Designing a minibinder against a DUF1330 domain-containing protein

Our target is a DUF1330 domain-containing protein from Pseudomonadota.

Here is the target sequence: MPAYMIFIREEPVKNTEKMEDYSAANQANAEGYATRFGIKPLSVYQFTETLEGKEADGVVLLEFPTIEDARGWYESPEYQAAMADRKMAADYRTILFEGL

And here is the starting minibinder: SGDDPEERRRKAKLAIELANEKLAEYIKNGSPEDAAIARIVKQGLGFFDSLDSIVAFLQNMRSSPTVEDAKEIAEEVANQ

Predicted starting complex, target first:
Amino acid sequence: MPAYMIFIREEPVKNTEKMEDYSAANQANAEGYATRFGIKPLSVYQFTETLEGKEADGVVLLEFPTIEDARGWYESPEYQAAMADRKMAADYRTILFEGL
Amino acid sequence: SGDDPEERRRKAKLAIELANEKLAEYIKNGSPEDAAIARIVKQGLGFFDSLDSIVAFLQNMRSSPTVEDAKEIAEEVANQ
Repeated sequence: MPAYMIFIREEPVKNTEKMEDYSAANQANAEGYATRFGIKPLSVYQFTETLEGKEADGVVLLEFPTIEDARGWYESPEYQAAMADRKMAADYRTILFEGL
Repeated sequence: SGDDPEERRRKAKLAIELANEKLAEYIKNGSPEDAAIARIVKQGLGFFDSLDSIVAFLQNMRSSPTVEDAKEIAEEVANQ
């Protein structure tokens, strides 16, 4: 069963330098993430409209072949290091879930 | 294509590097709107590992001088 991870950016970026550090780390590791975990971006800060509830600044939606692949990516040393910068850069609500 | 996988990876990396340089110009020197778009494009480029996916991402972004320049760079690298 495929798995999905959604990153909902709650508010505008509060530290642009750290956001750039996060992006650069993702760029450096993108090939390895694809090879090891099958990560596939489905939506990356495309147009976003909040229809109900708290306003979202932007959304990233990632697809993985399995939930184990998604966890493996999230828990990988490379992503954990990048995530420290992401958390300094902006507030996200991150949710892992299965698809059909 | 019959391209070597290593060459495809190298081209994707080159396309990202050149696109990031152009986007940085827009962040520094562009209008507030162009700079905002450039920041979002830079934030998104880090998720893509192939030239085809980079081109598709840029093609699906809202049109602007920033996006068109980044797209042109990626397409030019694809044709080399």

All the structures and binding outcomes that follow are computed predictions, and none of them is a measurement.

We begin with F47W, in the binder's second helix, and it is predicted to boost binding. The phenylalanine sits against a hydrophobic patch made of the target's P41, V44, V60 and L62. Tryptophan keeps all of that and also reaches the target's Y22, N26 and W73, so its larger ring system probably fills a pocket that phenylalanine only partly occupies. We carry W47 forward in the running best, the design against which each new step is judged.

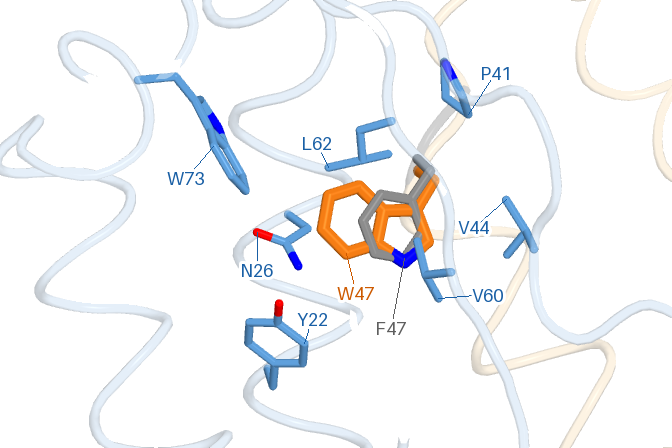
F47W is shown with the old side chain in gray, the new one in orange, and target residues Y22, N26, P41, V44, V60, L62 and W73 in blue. Here and below, any dashes link polar atoms that lie close in one sampled model; the description keeps to bonds found in a majority of the models.

Next comes D49K, in the loop just after that helix, and the result is a large predicted loss. The aspartate rests against the target's A30 and E31. You might expect a positive lysine to suit a neighboring glutamate, but this variant cannot be placed on the target with any certainty, so we have no new contacts to explain the result. The running best stays as it is.

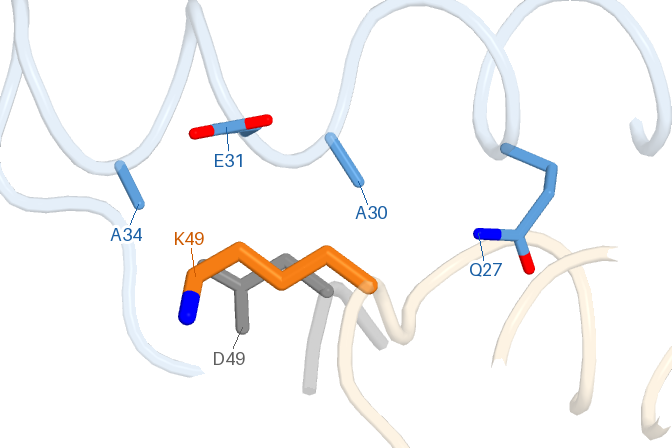
D49K is shown near target residues Q27, A30, E31 and A34.

At the same position, D49S is predicted to be helpful. Serine lies against the target's A30 and E31, just as aspartate does. Since the partners are unchanged, a reasonable inference is that a small, neutral side chain removes a negative charge beside E31 without bringing in the length of a lysine. S49 joins the running best.

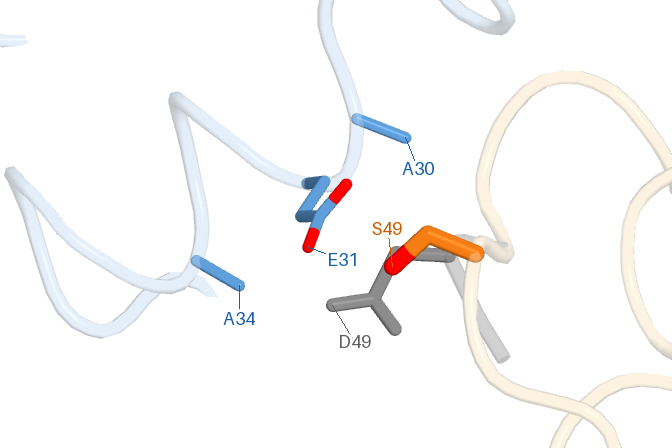
D49S is shown beside target residues A30, E31 and A34.

Now we return to the second helix with W47M, which is predicted to diminish binding sharply. Methionine still meets the target's N26, P41, V44 and L62, but it gives up Y22, V60 and W73. Being hydrophobic is apparently not enough here. A slim, flexible chain seems a poor substitute for a broad, rigid ring that spans the pocket, and we keep the tryptophan.

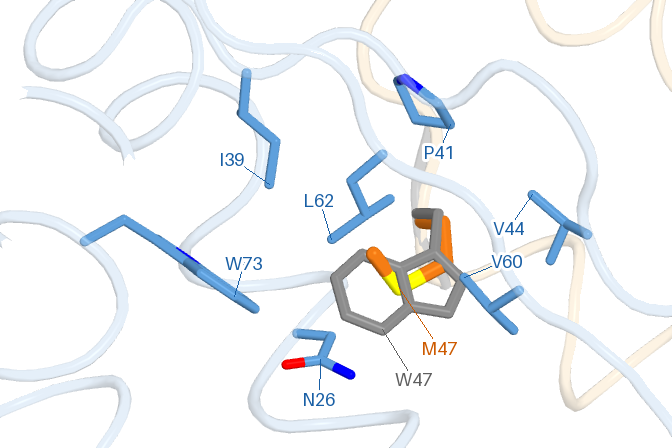
W47M is shown among target residues N26, I39, P41, V44, V60, L62 and W73.

M61I, in the loop after the binder's third helix, brings a predicted loss. Methionine only grazes the target's Y45 and Q46, and isoleucine grazes Q46 alone. Elsewhere, the binder's F48 even gains a backbone hydrogen bond to the target's Q27. These small shifts don't really account for the outcome. M61 stays.

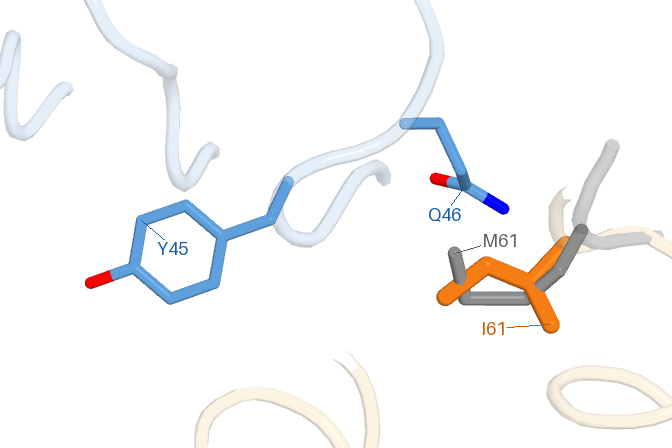
M61I is shown with target residues Y45 and Q46.

Over in the binder's first helix, R9K leaves predicted binding about the same. Arginine leans against the target's E31 and forms a salt bridge with it. Lysine loses the close packing but keeps the salt bridge, which suggests that either positive side chain can serve here. With nothing to choose between them, the running best retains its arginine.

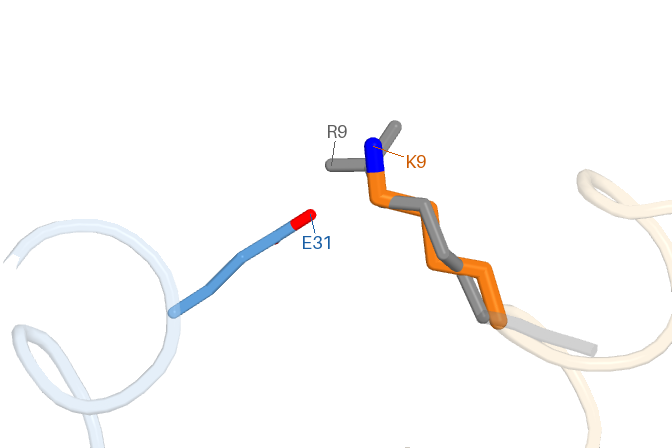
The binder's R9K is shown next to target residue E31.

Farther along that helix, I27A is predicted to be harmful. Isoleucine makes only glancing contact with the target's E20, and alanine has no lasting contact with the target at all. The binder's R62 also comes away from the target's F47. Perhaps the isoleucine helps hold the binder's own helices in position, though the interface contacts cannot establish that. We keep I27.

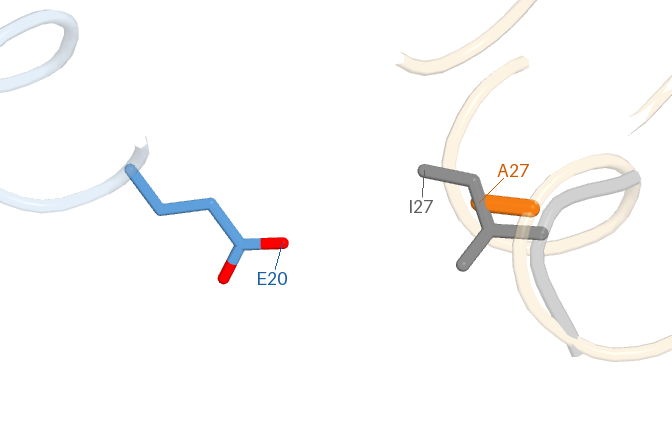
I27A is shown near target residue E20.

In the third helix, F57H is predicted to be harmless, with no real gain either. Phenylalanine brushes the target's V44 and Q46, while histidine settles more closely against V44. The binder's Q43 also picks up a backbone hydrogen bond to the target's S23. This position seems to tolerate a smaller, more polar ring, but the running best continues with F57.

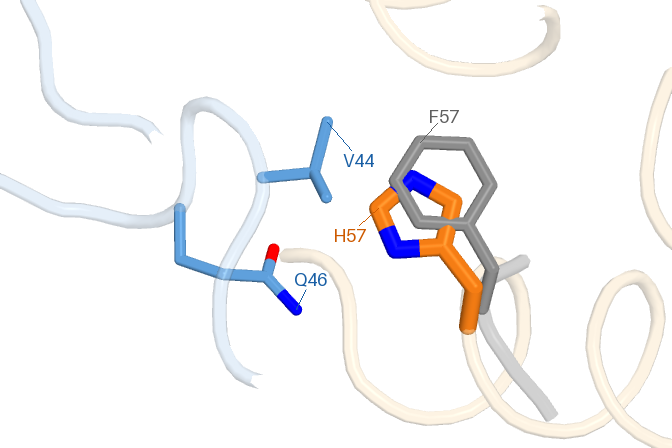
F57H is shown beside target residues V44 and Q46.

Our next step is R39K, in the second helix, and predicted binding is essentially unchanged. Arginine has a faint contact with the target's T16, and lysine finds no steady partner. The charge is preserved and there is little contact to lose, which may be why the swap matters so little. It is not carried forward.

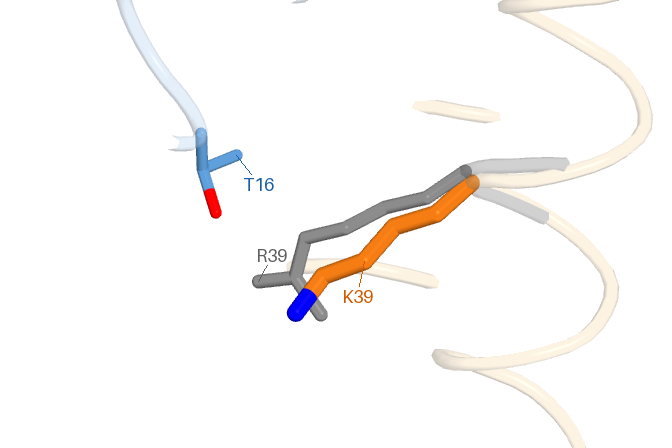
R39K is shown with target residue T16.

Near the end of the same helix, G46M is predicted to be very harmful. Glycine lets the binder's backbone come close enough to hydrogen bond with the backbone of the target's Q27. With methionine, that bond is gone and a side chain lies against the target's Y22, S23, N26 and Q27, while the binder's W47 loses touch with N26. Notice that new contacts need not mean a better fit. The added bulk probably wedges the two helices apart and disturbs the tryptophan next door. Glycine stays.

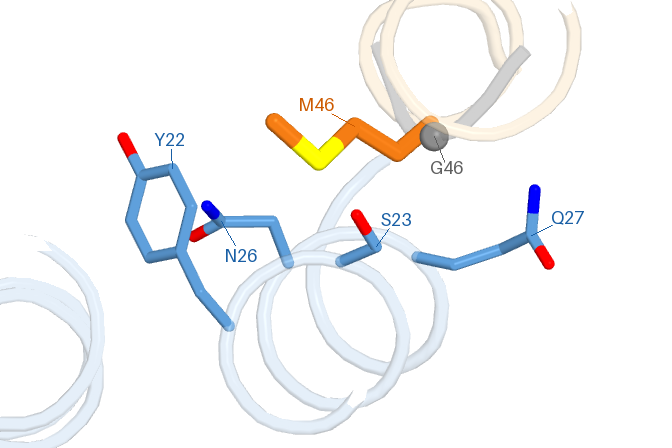
G46M is shown among target residues Y22, S23, N26 and Q27.

With I40L, also in the second helix, we see no appreciable change in predicted binding. Both side chains rest on the target's Y45, and the binder's F48 gains a backbone hydrogen bond to the target's Q27. The tyrosine appears indifferent to where a hydrophobic side chain of this size branches. The running best is unchanged.

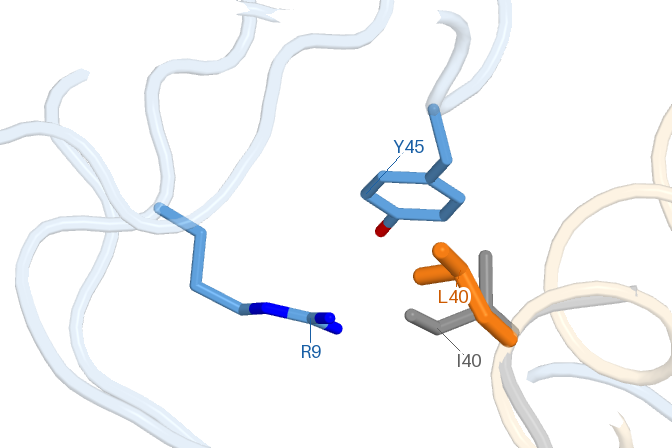
I40L is shown near the target's R9 and Y45.

Now take three binder mutations together, R9K, G46Q and S49A, which give a large predicted loss. Lysine preserves the packing and the salt bridge with the target's E31, and alanine keeps serine's contacts with the target's A30 and E31. Glutamine lies against the target's S23, N26 and Q27 and hydrogen bonds to S23 and N26, but glycine's backbone bond to Q27 disappears. The binder's W47 also shifts, gaining the target's Y33 and losing V60.

G46Q is the natural suspect, because R9K alone is predicted to be harmless and methionine at position 46 also fares badly. Still, this step doesn't separate it from S49A. None of the three is kept.

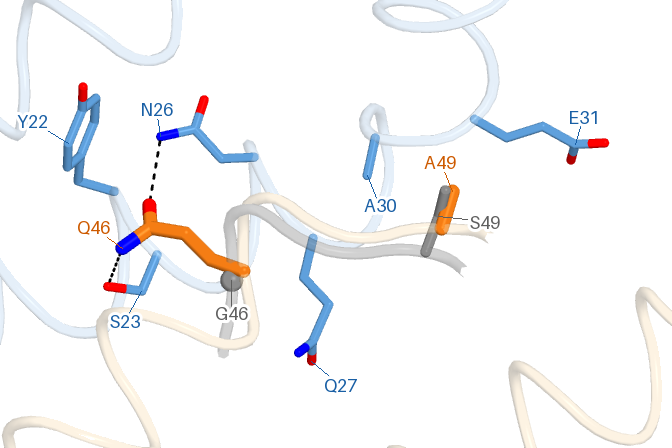
G46Q and S49A are shown with target residues Y22, S23, N26, Q27, A30 and E31.

F48L, in the loop right after the tryptophan, is predicted to boost binding. Phenylalanine touches the target's P41 and V44. Leucine keeps P41, lets go of V44, and makes a backbone hydrogen bond to the target's Q27. Farther away, the binder's K13 gains a salt bridge with the target's E31, and the binder's R39 and F57 settle against the target's T16 and Q46, respectively. Meanwhile, the binder's I40 loosens from the target's Y45.

The smaller side chain may let the whole binder seat itself a little differently. The hydrogen bond alone is an unlikely explanation, since it also appears with M61I and I40L, and neither gives a predicted gain. L48 goes into the running best.

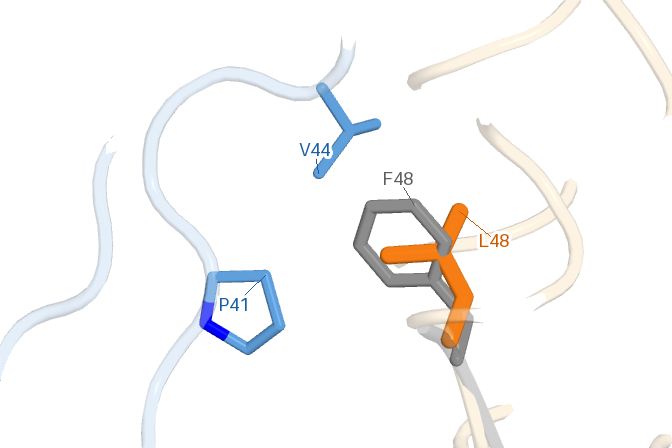
F48L is shown beside target residues P41 and V44.

The combination of K13E, M61I and R62K is predicted to diminish binding. In the binder's first helix, K13 has that salt bridge with the target's E31, and glutamate replaces it with two negative charges close together. In the loop after the third helix, isoleucine loses methionine's light touch on the target's Q46, and lysine loses arginine's contact with the target's F47. The binder's R39 also leaves the target's T16. Charge repulsion is a plausible contributor, but M61I is a predicted loss on its own, so we can't blame any single mutation. We set all three aside.

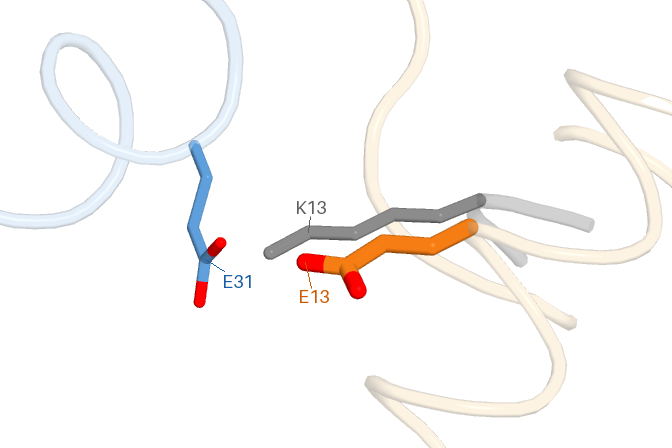
K13E is shown next to target residue E31.

Another combination, I16L, I40R and T66V, gives a predicted gain. In the first helix, leucine lies against the target's Q27, as isoleucine does. In the fourth helix, neither threonine nor valine holds a contact with the target. The most visible change is at position 40, where isoleucine by now only skims the target's Y45. Arginine lies along that tyrosine, hydrogen bonds to the target's backbone at Y45 and D57, and forms a salt bridge with D57, although it also comes close to the positive charge of the target's R9.

Elsewhere, the binder's L45 gains a backbone hydrogen bond to the target's Q27, and the binder's K13 loses its salt bridge. The arginine's new interactions may well outweigh the nearby like charge, but the three mutations arrive together and the result belongs to the set. All three are carried forward.

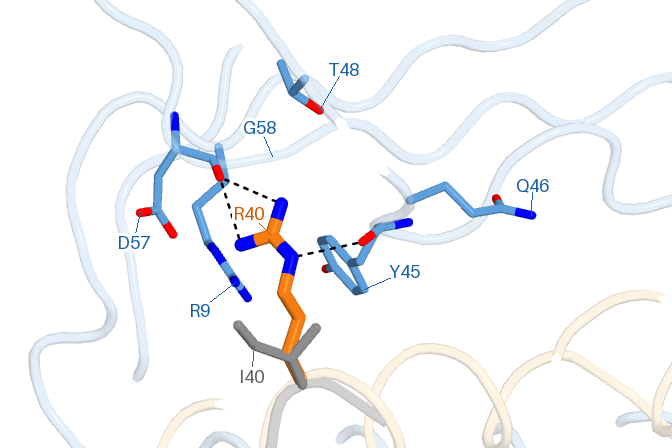
I40R is shown among the target's R9, Y45, Q46, T48, D57 and G58.

Changing that arginine alone, with R40N, is predicted to be harmful. Asparagine still hydrogen bonds to the backbone of the target's Y45, and it avoids the repulsion from the target's R9. But it no longer lies along the tyrosine or reaches the target's D57, and the binder's R39 slips away from the target's T16. This supports the idea that arginine's length and charge are useful here, so we keep R40.

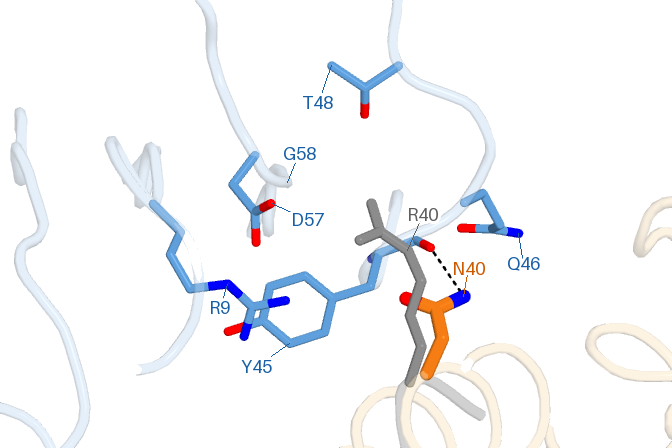
R40N is shown among the target's R9, Y45, Q46, T48, D57 and G58.

That leaves us with the best design of the series, which carries I16L, I40R, F47W, F48L, D49S and T66V. It shows a large predicted gain in binding over the start, and its interface is modelled with confidence.

Here is its sequence: SGDDPEERRRKAKLALELANEKLAEYIKNGSPEDAAIARRVKQGLGWLSSLDSIVAFLQNMRSSPVVEDAKEIAEEVANQ

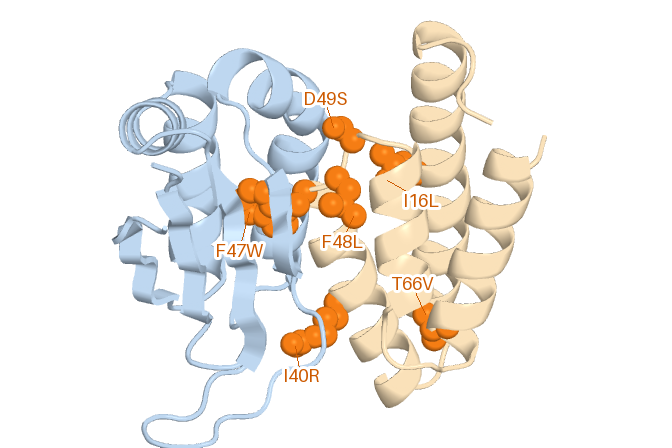
The whole final complex is shown with the target in pale blue, the binder in pale orange, and the side chains that differ from the start as orange spheres.

So what does this target want from a binder? The predictions favor an interface carried by the binder's second helix and the loop after it. At its center is tryptophan at position 47, a large aromatic that reaches from the target's P41, V44, V60 and L62 across to Y22, N26 and W73. Around it they favor less bulk: glycine at 46, where the backbone meets the target's Q27, leucine over phenylalanine at 48, and a small, neutral serine at 49. At position 40 they favor a long, positive side chain that can lie along the target's Y45 and reach D57.

Toward the edges, the predictions accept arginine or lysine at binder position 9, facing the target's E31, and phenylalanine or histidine at 57. They also favor keeping the binder's I27 and M61, despite how little these touch the target. The binder's N20, K42 and Q43 make polar contacts with the target's Q27, E20 and R9, respectively, though no step tests them.

The things to avoid are those that accompany the largest predicted losses: a bulky side chain at binder position 46, a slim, flexible one in place of the ring at 47, and lysine at 49. More tentatively, the predictions also favor keeping negative charge away from the target's E31.